The target was a Rieske domain-containing protein from Sedentaria.

Target sequence: MADSNWHKVGDVTSLSRRRCHPLYAETNKNDDLVLLFARGQFHAMEAWCSHLGGPLFKGDIEDFQGRPHIMCPWHGYMFDVEKGTNSIGLRQEVFPTKVEEGHVWVQYKCPLKLEPIGR

Starting nanobody sequence: DVQLQASGGGSVQAGGSLRLSCVASQNVSIFTTLGWYRQVPGSQRERVALIYVDILDYAGSVEGRFTISRDNAKNSIYLQMNNLKPEDSAVYYCRAVRYGVYWGQGTQVTVSS

In silico complex, binder last:
């Protein structure tokens, strides 16, 4: 039985043109996610770096030890895009994604928007 | 603000060696991430070698031939390039990250067969 907490976030073709998109949560800024596109697949994780809160959606995705990682632009900490872990013990929570009928969906506690919310 | 000055490029025959240097305006020990990238005209910049904290990581095409290192006393990072091949020809850029991404100006490496 499918979980009812799947939220449509956008069109696959549009979203696959960039490696990172902020996903704005309706609840509050701390609930924002980043949508990542690497090696033909979408991933979702917490938007704010677990080190000191840097904006992962402003970073870039680079290979490290054979796997794609998102690099925080503040201090350069990198997180495995699939696992959310890194080699020094920091962790980002990750969330399921899927592609259905040309759209990207994220399983999350609240709706997510591609445009900033006036909160 | 971080300034990076790259040097050490040049022309060499296949099988030869070069050592690239990059001098930073700040102590290189303060950076979590330091690296060398390269770019051939018409292509995107690609990662060659990275120091992440104390972990060294290399592109597969250069592993075993190139060695990245740093010297904190000289505020420098290096790329030792051995057994060079024509496909290694590119402009090489050093990079550092600290509240932003900073690049050196590039140094040309040309390997002739």
């Amino acid at each position: 039985m499918a979980d009812s907490n799947w939220h449509k976030v956008g069109d696959v073709t549009s979203l696959s043109r960039r490696r990172c998109h902020p996903l704005y949560a309706e609840t509050n800024k701390n609930d924002d996610l980043v949508l990542l596109f690497a090696r033909g697949q979408f991933h979702a994780m917490e938007a704010w770096c677990s080190h000191l809160g840097g904006p992962l959606f402003k970073g870039d995705i680079e290979d490290f030890q054979g796997r794609p990682h998102i690099m925080c632009p503040w201090h350069g900490y990198m997180f495995d895009v699939e696992k959310g872990t890194n080699s020094i013990g920091l962790r980002q929570e990750v969330f399921p994604t899927k592609v259905e009928e040309g759209h990207v969906w994220v399983q999350y506690k609240c709706p997510l928007k591609l445009e900033p919310i006036g909160r | 603000d971080v300034q990076l000055q790259a040097s050490g490029g040049g022309s060499v025959q296949a099988g030869g060696s070069l050592r690239l240097s990059c001098v930073a305006s700040q102590n290189v020990s303060i950076f979590t991430t330091l690296g060398w990238y390269r770019q051939v005209p018409g292509s995107q910049r690609e990662r060659v070698a990275l120091i992440y904290v104390d972990i060294l990581d290399y592109a597969g095409s250069v592993e075993g031939r190139f060695t990245i290192s740093r010297d904190n006393a000289k505020n420098s990072i290096y790329l030792q390039m051995n057994n060079l091949k024509p496909e290694d020809s590119a402009v090489y850029y050093c990079r550092a990250v600290r509240y932003g991404v900073y690049w050196g100006q590039g140094t040309q490496v040309t390997v002739s067969s």

All structures and binding changes here came from a computational model's assessment of each variant, and none was measured.

Trial 1, V97A, was worth a look because it sharply impaired predicted binding relative to the starting design, which served as the first reference. In the binder's CDR3, Val97 had nestled against target residues Met71, Pro73 and Gly76. With alanine, the model could not place the nanobody reliably, which suggested that valine's branched side chain filled an important space. The edit was dropped.

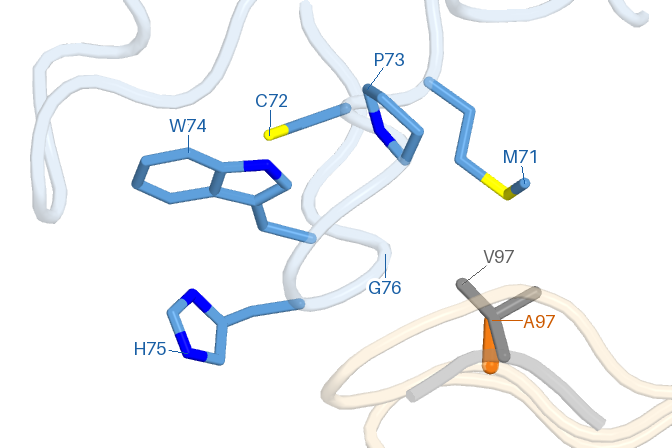
V97A is shown with the old side chain in gray, the new one in orange, and target residues Met71 through Gly76 in blue. These views use one predicted model apiece and draw its polar contacts as dashes; the discussion ignores those that don't recur across predictions.

In trial 2, there was reason to expect that R95K made binding weaker. Arg95 in CDR3 had formed a salt bridge with the target's Glu62 while lying against Met71. Lysine paired with both Asp60 and Glu62 on the target but left Met71, and among other shifts, binder Leu50 lost target Phe64. Positive charge alone apparently could not replace arginine's broad, flat tip, so Arg95 stayed.

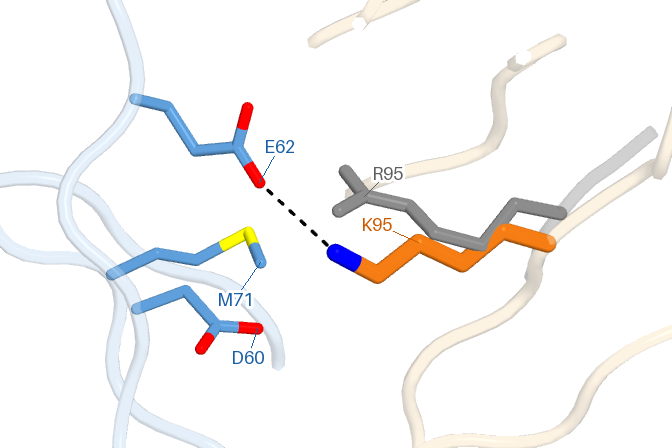
R95K is shown beside target residues Asp60, Glu62 and Met71.

As a result of I55L in trial 3, predicted affinity held. Either side chain at this CDR2 position rested on the target's Phe64, so that contact seemed indifferent to where the chain branched. The reference kept isoleucine.

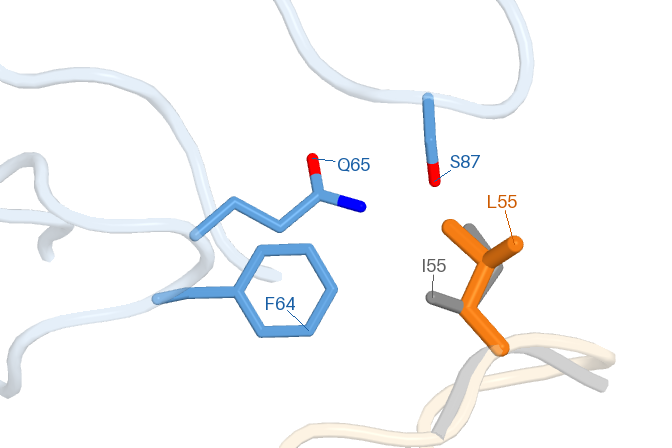
I55L appears with the target's Phe64, Gln65 and Ser87.

Trial 4, Y52K, deserved attention because it greatly impaired modelled binding. Tyr52 in CDR2 had lain against target residues Phe64, Tyr77 and Met78 and hydrogen-bonded to the Met78 backbone. The lysine variant had no trustworthy binding orientation and was discarded. Trading a ring for a flexible, charged chain probably suited this largely nonpolar patch poorly.

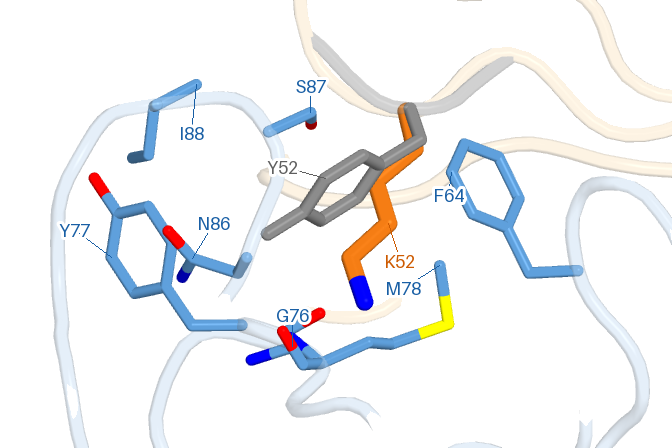
Y52K is overlaid on the reference's pose, near target residues Phe64, Tyr77 and Met78.

Trial 5 gave reason to expect weaker binding from Y99L. Tyr99 in CDR3 had pressed against the target's Trp74 and His75, with a hydrogen bond to His75 and a backbone-to-backbone bond with Trp74. Leucine preserved the backbone bond and still touched His75, but gave up the Trp74 packing and the His75 hydrogen bond. Those losses likely outweighed a new contact between binder Tyr37 and target Glu62, and tyrosine was retained.

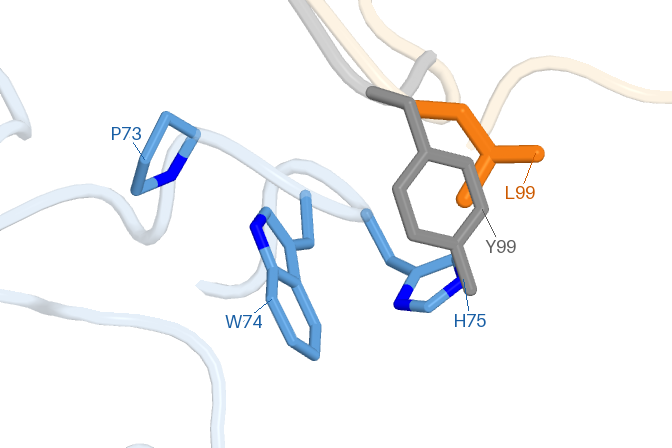
Y99L is drawn with target residues Pro73, Trp74 and His75.

With T32W in trial 6, computed affinity decreased. Thr32 in CDR1 had touched the target's Tyr77 and hydrogen-bonded to the backbone of its His75. Tryptophan leaned on both residues but lost that bond. Although binder Tyr99 gained a backbone bond to target Pro73, the small polar side chain seemed the better fit, and the reference stood.

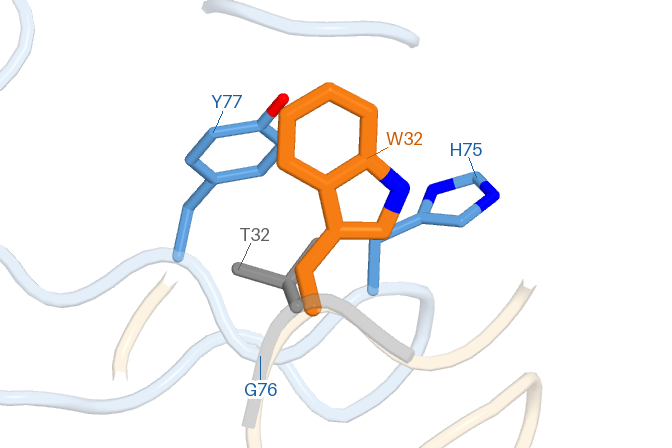
T32W is shown next to the target's His75, Gly76 and Tyr77.

Trial 7, V101I, merited a look because it improved predicted binding. Val101 in CDR3 had only grazed the target's Met71, whereas isoleucine settled against both Met71 and Pro73. The extra carbon plausibly closed a gap over this nonpolar surface. The V101I variant became the reference.

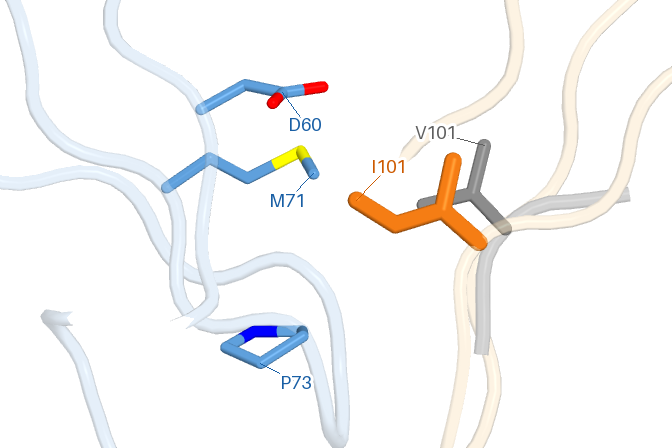
V101I appears alongside target residues Asp60, Met71 and Pro73.

In trial 8, Y52M was expected to bind more weakly than the new reference. Methionine maintained the contacts with target Phe64, Tyr77 and Met78 and even reached Ile88. However, the hydrogen bond to the Met78 backbone disappeared, and binder Asp57 no longer lay against target Gln65. Hydrophobic contact thus appeared to be only part of what tyrosine supplied, and the edit was not kept.

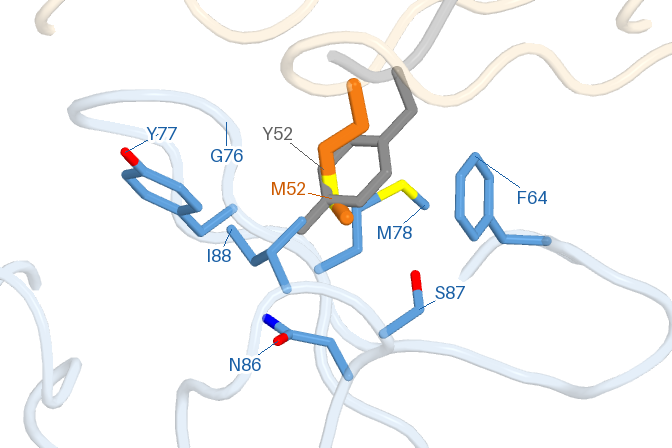
Y52M is shown among target residues including Phe64, Tyr77, Met78 and Ile88.

As a result of T33N in trial 9, modelled affinity increased. Thr33 in CDR1 had hydrogen-bonded to the backbone of the target's Gly76, and asparagine preserved that bond while also fitting closely against the glycine. Glycine leaves its backbone accessible, which may have let the longer amide side chain lie snugly there. N33 joined Ile101 in the reference.

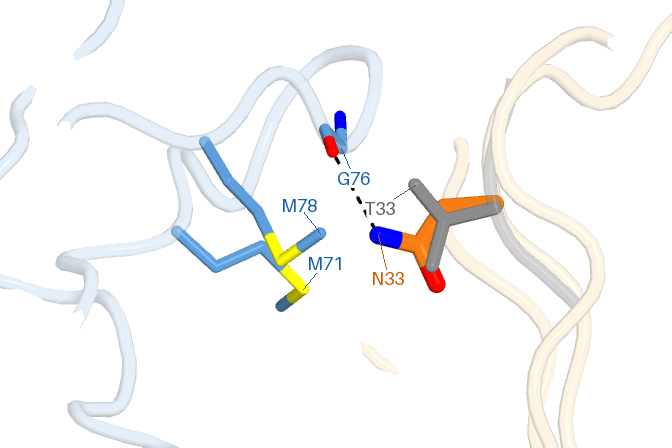
T33N is drawn with the target's Met71, Gly76 and Met78.

Trial 10, R98F, was of interest because it improved computed binding. Arg98 in CDR3 had merely brushed target residues Pro73, Trp74 and His75, while phenylalanine sat against His75. Elsewhere, binder Val97 also reached His75, and framework Arg47 gained a salt bridge to target Glu62. In exchange, binder Leu50 lost target Met78, and binder Asp57 lost target Gln65. The benefit could have come from the ring contact, the wider adjustment or both. R98F was carried forward with V101I and T33N.

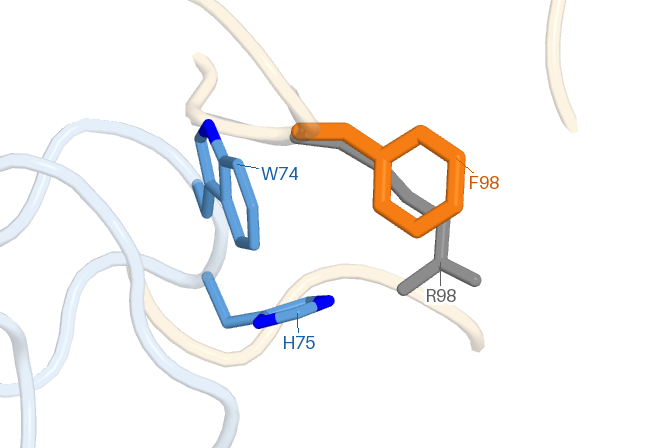
R98F is shown beside target residues Trp74 and His75.

In trial 11, there were grounds to expect that N33A weakened binding. Alanine lacked asparagine's hydrogen bond and close fit to target Gly76, making only glancing contact there and at His75. Binder Val97 also slipped off His75. This supported the idea that position 33 needed both reach and a polar group, and asparagine remained.

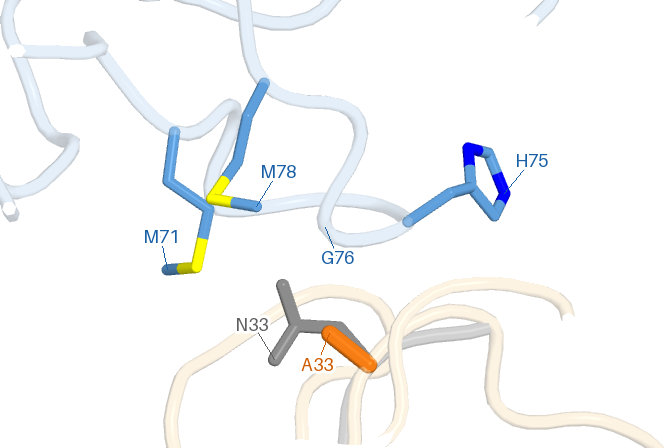
N33A appears with target residues Met71, His75, Gly76 and Met78.

Following R95H in trial 12, predicted affinity fell steeply. Where arginine had engaged the target's Glu62 and Met71, histidine made no consistent contact. Being shorter and mostly uncharged at neutral pH, it was probably unable to sustain the salt bridge. The reference was unchanged.

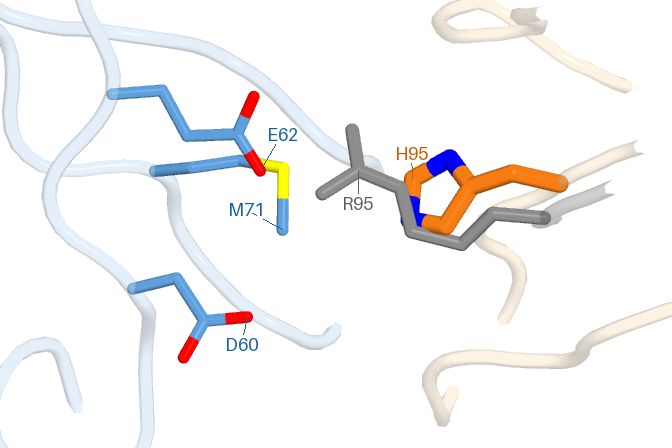
R95H is drawn near the target's Asp60, Glu62 and Met71.

Trial 13, I101L, was worth noting because it left modelled binding about where it was. Leucine covered target Met71 and Pro73 as isoleucine had, suggesting that size mattered more than branching here. Binder Asp57 recovered its hydrogen bond to the target's Gln65 backbone without evident benefit, and Ile101 stayed.

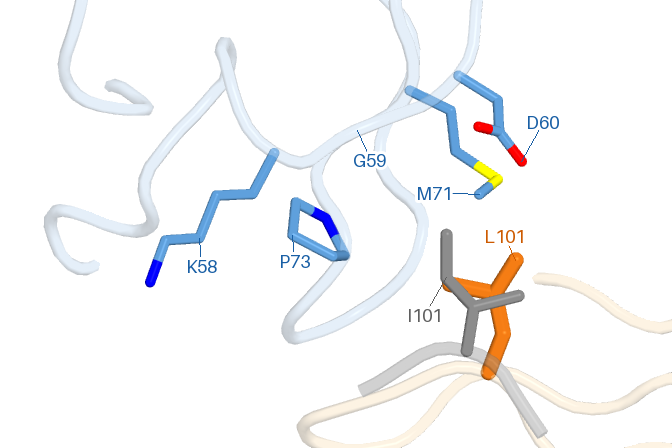
I101L is shown with target residues including Asp60, Met71 and Pro73.

Trial 14 gave reason to expect that F98Y made binding neither stronger nor weaker. Both rings rested on the target's His75, and the added hydroxyl found no partner on the target. The ring appeared to be the useful feature, and the reference kept phenylalanine.

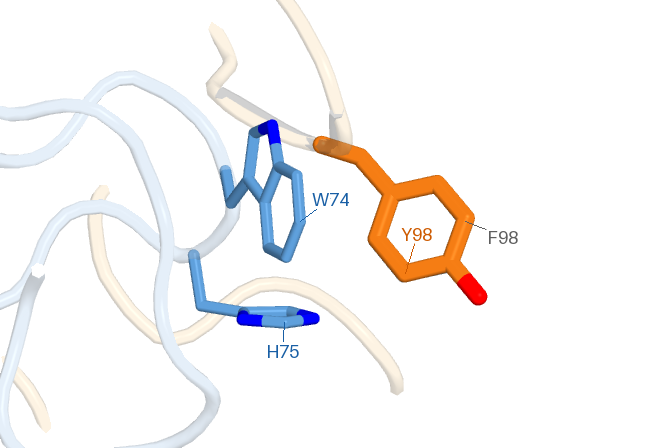
F98Y appears next to the target's Trp74 and His75.

As a result of R95Y in trial 15, computed affinity dropped sharply. Tyrosine lost arginine's hold on target Glu62 and Met71 and found no lasting substitute. The binder's Arg47 also lost its salt bridge to Glu62, and its Ile101 came away from target Pro73. A bulky neutral ring seemed a poor match for this acidic spot, so the edit was rejected.

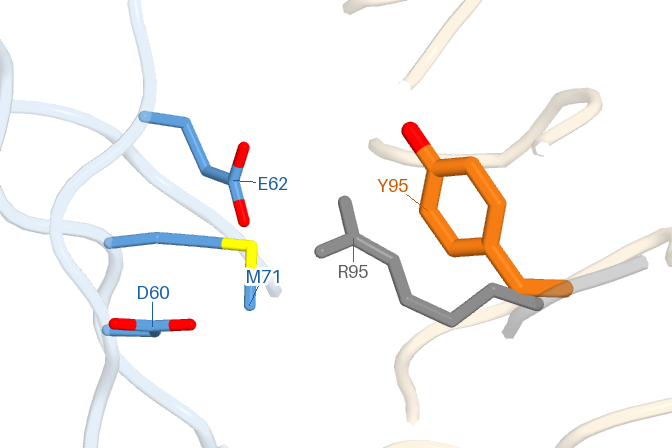
R95Y is shown with target residues Asp60, Glu62 and Met71.

Trial 16, Y99N, repaid a look because it impaired predicted binding. Asparagine kept the backbone bond with target Trp74 and a hydrogen bond to His75, but no longer lay against either residue. Together with the leucine result, this implied that tyrosine was valuable for combining a broad surface with a polar group. Tyr99 was kept.

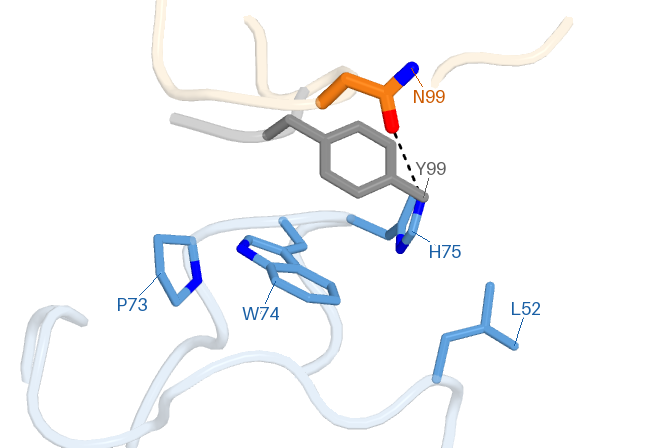
Y99N is drawn with the target's Leu52, Pro73, Trp74 and His75.

In trial 17, weaker binding was expected from Y52D. Aspartate still touched target Phe64 and Met78 and found a hydrogen bond to Ser87, but lost Tyr77 and the bond to the Met78 backbone. Binder Leu50 and Asp57 regained target Met78 and Gln65, respectively, while binder Arg47 lost its salt bridge to target Glu62. The gains apparently could not make up for what went with the tyrosine, and the edit was set aside.

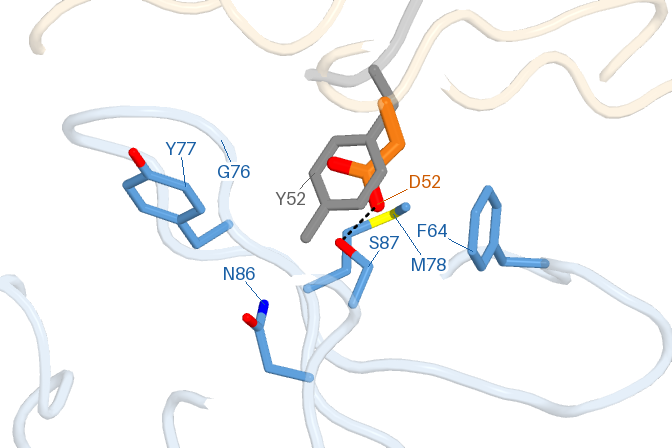
Y52D appears among target residues including Phe64, Tyr77, Met78 and Ser87.

The best design overall was the reference established in trial 10, carrying T33N, R98F and V101I. It was predicted to bind far better than the starting nanobody, and its interface was modelled with confidence.

Final sequence: DVQLQASGGGSVQAGGSLRLSCVASQNVSIFTNLGWYRQVPGSQRERVALIYVDILDYAGSVEGRFTISRDNAKNSIYLQMNNLKPEDSAVYYCRAVFYGIYWGQGTQVTVSS

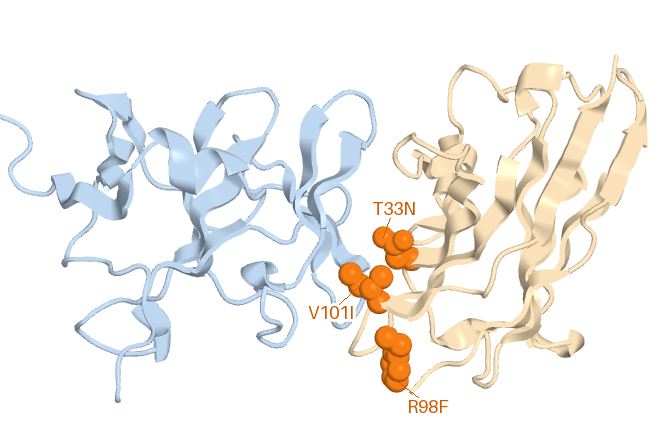
The whole final complex is shown with the target in pale blue, the binder in pale orange, and the T33N, R98F and V101I side chains as orange spheres.

Taken together, the predictions favored a binder anchored by Arg95, Val97 and Tyr52. Arginine paired with the target's Glu62 while covering Met71, and valine fitted among target Met71, Pro73, His75 and Gly76. Tyrosine combined contact across the target's Phe64, Tyr77 and Met78 with a hydrogen bond to its backbone. The binder's framework Tyr37 and Arg47 also engaged Glu62, and its Gly100 bonded to the target's Pro73 backbone, though none of these was edited.

The predicted gains came from a closer fit along the target's stretch from Met71 to Gly76. There the binder did best with asparagine at 33, phenylalanine or tyrosine at 98, and isoleucine or leucine at 101, while keeping tyrosine at 99 and threonine at 32. Over the target's Phe64, binder position 55 accepted either isoleucine or leucine.

The predictions argued most strongly against shrinking the binder's Val97 to alanine, putting a ring at 95, or putting lysine at 52. They also disfavored tryptophan at 32, alanine at 33, and substitutes that offered only part of a residue's chemistry, such as lysine at 95 or a nonaromatic side chain at 52 or 99, even when these picked up new contacts.